User: A tyrosine borders a helical strip of valines and leucines on my target, a CagY family CD-EC repeat-containing protein from Helicobacter pylori, possibly just one domain of it.

Target: LLTPEARKKLEEAKKSVRAYLDCVSKAKNEAERKECEKLLTPEARKLLEEAKESVKAYKDCVSRARNEKEKQECEKLLTPEARKFLENQALDCLKNAKTDEERKECLKDLPKDLQKKVLAKESVRVYLDCVSKAKNEAEKKECEKLLTPEARKLLEQEVKKSVKAYLDCVSRARNEKE

Starting minibinder: KSLDEMFEEFEEKFENSGSAYDVVMDFIKELKEFAKNSSDPSEAARALKYADYMERLLQEIVN

How does the binder sit?

Reply: Its three helices meet that strip, which includes the target's V159, V163 and L167, beside the tyrosine, Y166. All structures and outcomes here are computed, not measured. Each design is compared with the baseline, the best so far.

User: Rank F7Y, F14I and A20S against the start: which binds more strongly?

Reply: Neither; they look equivalent in the prediction. In helix 1, the smaller I14 keeps only the target's V163 from a patch running from V159 to L167, while Y7 shifts from L167 to V170. S20 adds a hydrogen bond to the target's E156, so gains may offset losses. The start remains the baseline.

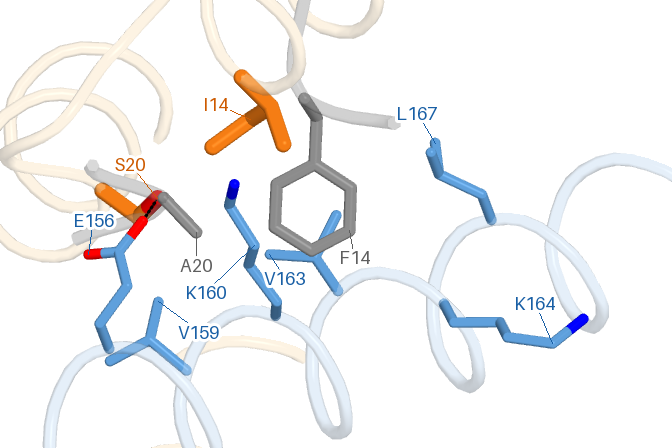
F14I and A20S, old side chains gray and new ones orange, with the target's E156, V159, V163 and L167 in blue. In every panel, a dashed line is a polar contact in that particular model; a bond that most other predictions lack is treated as absent in the text.

User: Predict the consequence of Y21F and I61V for target engagement.

Reply: Probably stronger engagement. In helix 2, F21 keeps the tyrosine's contacts with the target's Y127, L128, L155 and V159, while V61 in helix 3 lets go of L155. Shedding a hydroxyl may suit such greasy surroundings, though neither substitution is isolated. Both enter the baseline.

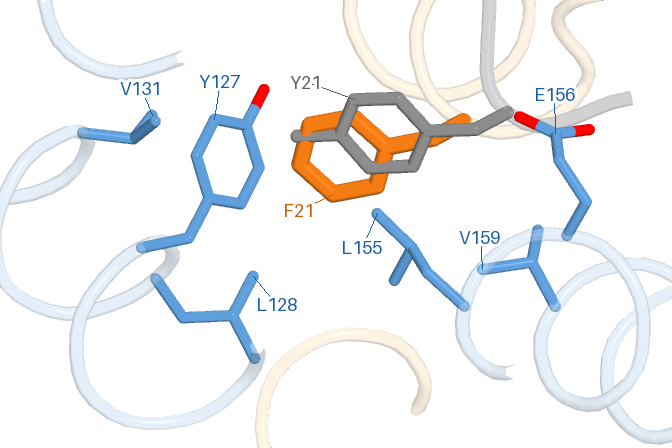
Y21F among the target's Y127, L128, L155 and V159.

User: Do F10V, F14W and S19N make this a better binder?

Reply: No, a worse one, as predicted. V10 loses the target's V163 and hardly reaches L167, whereas W14 keeps its neighbours and adds V159. Loop residue 19 stays peripheral. Thinner packing at position 10 is a plausible cost.

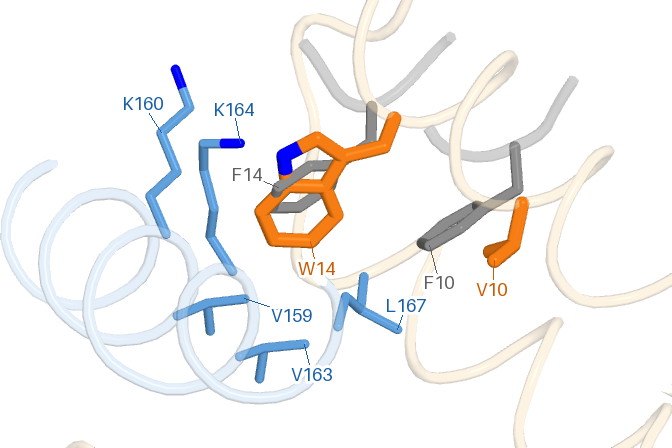
F14W and F10V beside the target's V159, V163 and L167.

User: Which binds more strongly, the baseline or a design with F14M, L57I and V62A?

Reply: The baseline, by prediction. M14 gives up the target's K164 and L167, and A62 only grazes the surface where valine rested against V124 and L154. I57 keeps leucine's partners. The loss may come from reduced hydrophobic coverage at both ends of the interface.

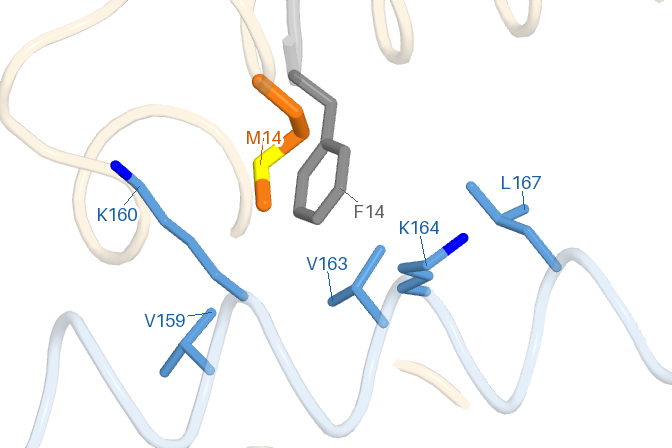
F14M near the target's K160, V163, K164 and L167.

User: What should E15S, F21A and V62D do to engagement?

Reply: Probably weaken it greatly. The model cannot place this binder reliably, so its contacts are unknown. Presumably alanine empties the space against the target's Y127 and L155, aspartate suits V124 poorly, and serine cannot replace the salt bridge to K164.

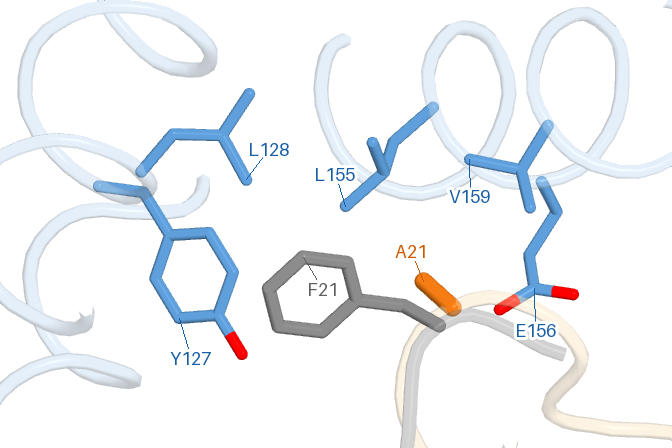
F21A with the target's Y127, L128, L155 and V159.

User: Is the binder better with S19E, F21Y and V61A?

Reply: No, it is predicted to be worse. Y21 and A61 retain their target partners, and E19 merely brushes E156, so the contacts offer little explanation. The returning hydroxyl, the smaller alanine or the added negative charge could each contribute.

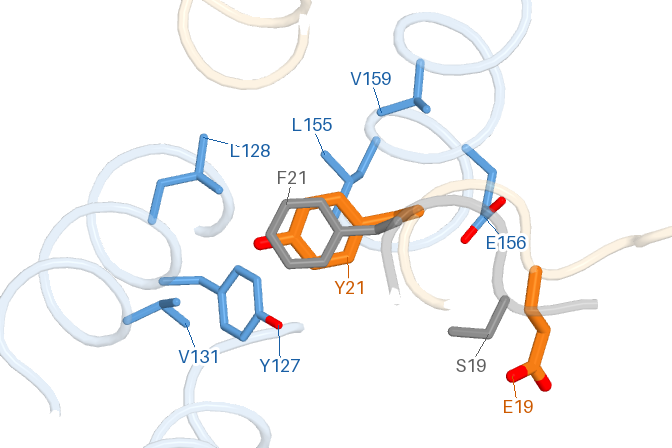
F21Y and S19E with the target's Y127, L155, E156 and V159.

User: How does a design with E15V and S19A rank against the baseline?

Reply: They look equivalent in predicted binding. V15 loses the salt bridge to the target's K164, and A19 remains at the margin. That bridge seems dispensable, as ion pairs exposed to water often are. The baseline stays.

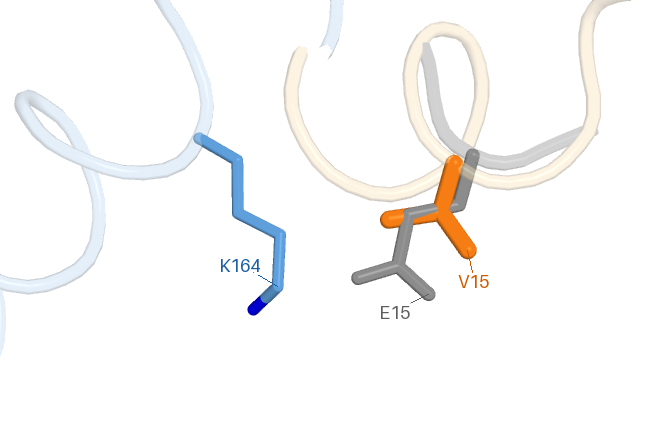
E15V opposite the target's K164.

User: What do you expect from A20S, Y53D and V61I?

Reply: Probably no change in engagement. S20 adds hydrogen bonds to the target's E156 and K160, D53 forms one with Y166, and I61 regains L155, while the binder's F21 loses its backbone bond to E156. The extra contacts bring no net benefit, so nothing carries forward.

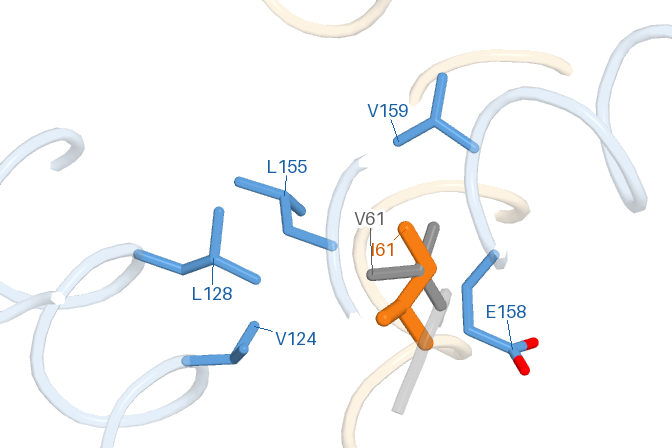
V61I beside the target's L155, E158 and V159.

User: Do E15D, A20E and L57M improve the binder?

Reply: No, the prediction is a worse one. E20 puts a negative charge next to the target's E156, a likely source of repulsion. D15 no longer reaches K164, and the binder's F14 slips off K164 and L167. M57 keeps the same partners as leucine.

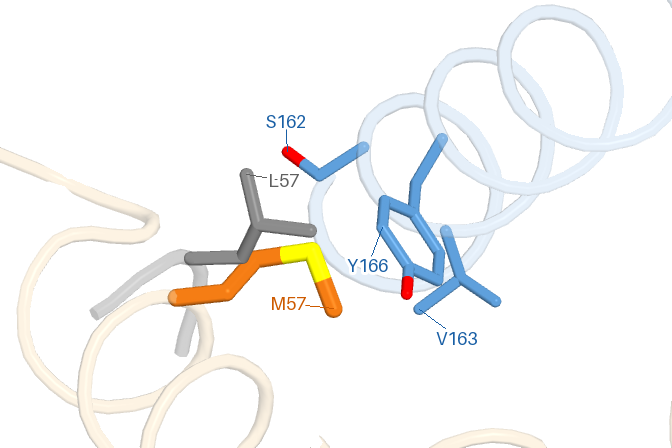
L57M against the target's S162, V163 and Y166.

User: Rank F21L, Y53R and V61I against the baseline.

Reply: The baseline is predicted to bind more strongly. L21 loses the target's L128 and the backbone bond to E156, while R53 stays against Y166 and I61 picks up L155. Leucine may fill this hollow less well than an aromatic ring, though the arginine could also matter.

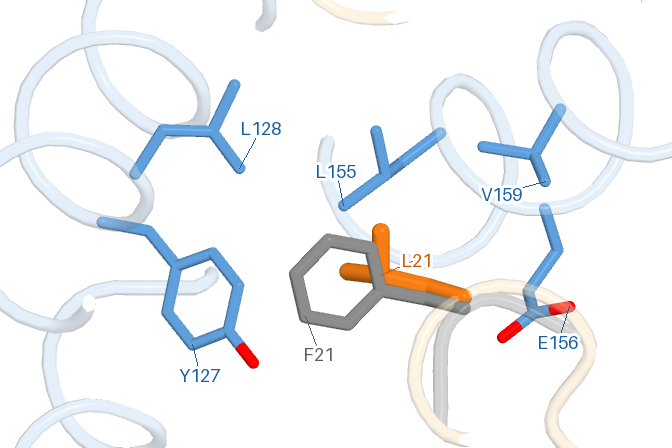
F21L among the target's Y127, L128, L155 and V159.

User: Predict the effect of F7L, M54D and L58Q.

Reply: Probably much weaker engagement. L7 scarcely meets the target's L167, D54 leaves Y166, and Q58 leaves V159. Two hydrophobic side chains in helix 3 become polar, which may disrupt both the interface and the binder's own core.

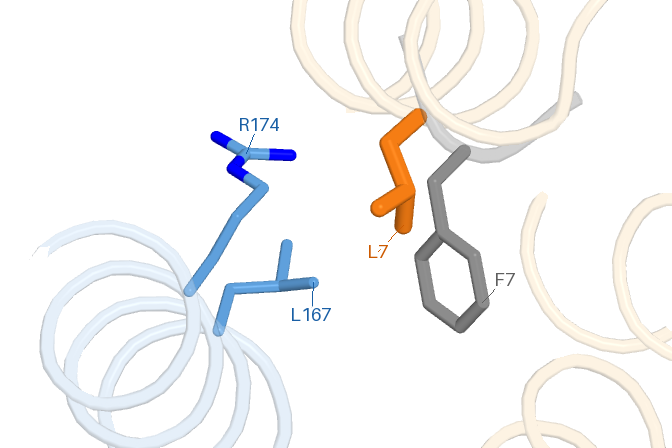
F7L near the target's L167 and R174.

User: Do Y53D, L57M and N63S make a better binder?

Reply: Yes, they are predicted to. D53 adds a hydrogen bond to the target's Y166, and M57 still lies against S162, V163 and Y166. At the binder's tail, asparagine only skimmed K84, whereas S63 touches K26 and makes a backbone hydrogen bond to K121. Y53D and L57M each appeared earlier in designs that did not improve, so the tail or the combination may be responsible. All three join the baseline.

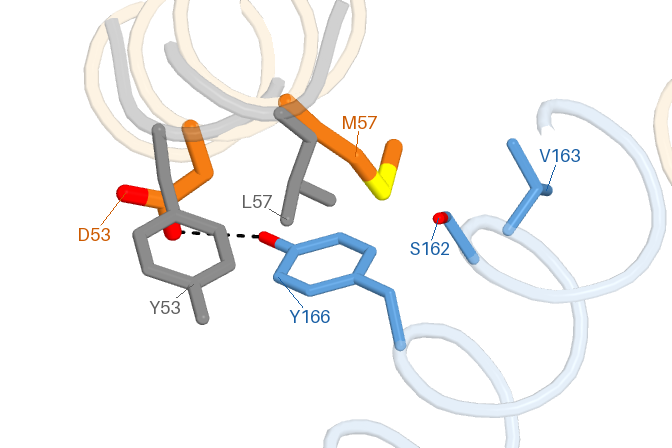
L57M and Y53D beside the target's S162, V163 and Y166.

User: Which binds more strongly, that baseline or one with S17E and S63R?

Reply: Neither, by prediction. Loop residue 17 goes from slight contact with the target's K160 to none that persists. R63 brings a positive charge near K26 but keeps the bond to K121, which may be why it is tolerated. The baseline is unchanged.

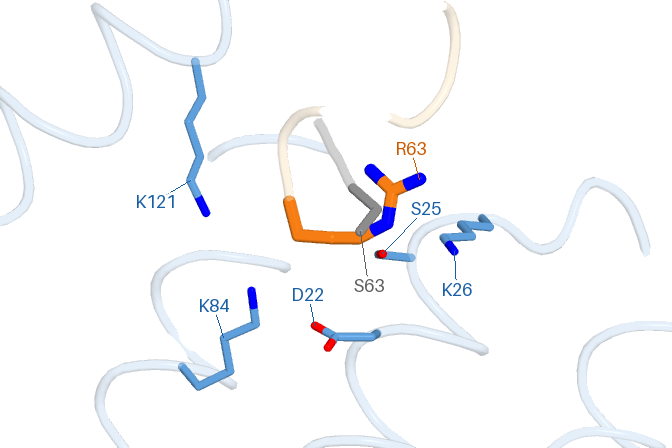
S63R near the target's K26, K84 and K121.

User: What follows from S19G, K29R and S63Q?

Reply: Probably far weaker engagement. R29 trades a salt bridge with the target's E137 for a position near the like-charged K140. Q63 keeps the K121 bond but leaves K26, and the binder's A20 and F21 both lose their backbone bonds to E156. Glycine may loosen the loop leading into helix 2, but the cause is not isolated.

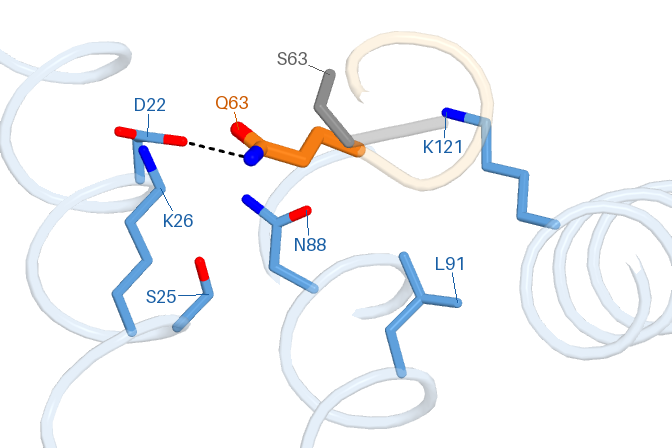
S63Q with the target's K26 and K121.

User: Is the binder better with D22R, M25L and L58F?

Reply: Yes, according to the prediction. The binder's D22 paired with the target's K140 but sat near the like-charged E144; R22 forms a salt bridge with E144, although R152 is close. L25 settles against Y127 where methionine made little contact, and F58 extends from V159 to L128 and L155. Fuller hydrophobic packing and the new charge pairing may both help. All three enter the baseline.

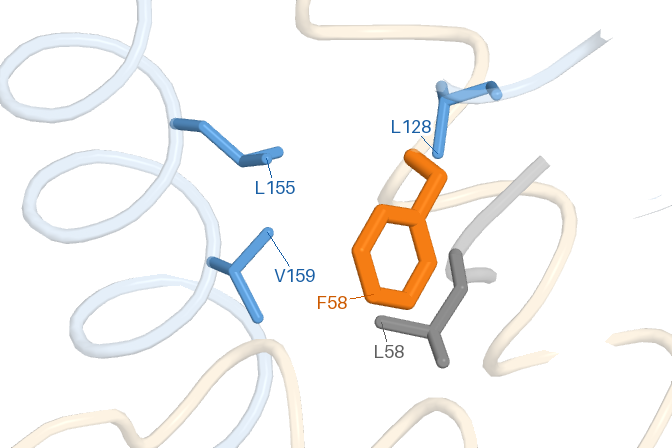
L58F against the target's L128, L155 and V159.

User: Rank L25Y and F58H against that baseline.

Reply: The baseline is predicted to bind far more strongly. Y25 moves from the target's Y127 to V131, and H58 makes only glancing contact with L128, L155 and V159. Like glutamine earlier, histidine may be too polar here, though the tyrosine could share the cost.

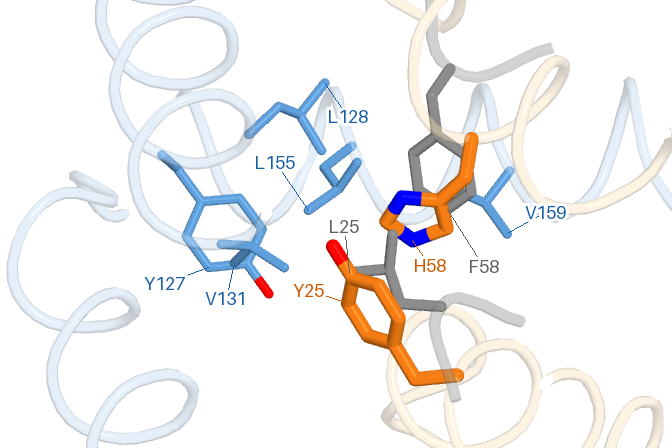
F58H and L25Y with the target's Y127, L128, V131, L155 and V159.

User: Which design comes out best, and what does this target want?

Reply: The best carries Y21F, D22R, M25L, Y53D, L57M, L58F, I61V and N63S. It is predicted to bind far better than the start, with a confidently modelled interface.

Final sequence: KSLDEMFEEFEEKFENSGSAFRVVLDFIKELKEFAKNSSDPSEAARALKYADDMERMFQEVVS

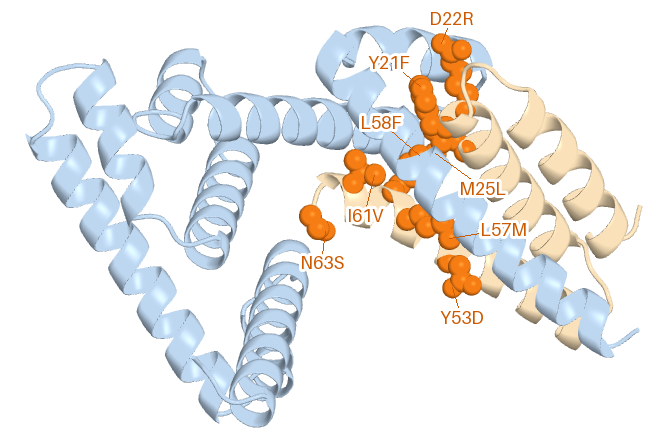
The final complex, target pale blue and binder pale orange, with side chains that differ from the start as orange spheres.

Since substitutions came in groups, single preferences are inferences. The predictions favor a broad hydrophobic face, with phenylalanines at binder positions 21 and 58 around the target's L155 and V159, and leucine at 25 against Y127. Large nonpolar side chains at 7, 10 and 14 cover V163 and L167, methionines at 54 and 57 meet Y166, and valines at 61 and 62 reach L155 and V124.

At the rim, they favor arginine at 22 facing the target's E144 and accept aspartate at 53 beside Y166, with backbone hydrogen bonds from 20 and 21 to E156 and from 63 to K121. The salt bridge from 15 looks optional. They argue against shrinking 10, 21 or 62, placing polar side chains at 54 or 58, and putting an acid at 20 next to E156.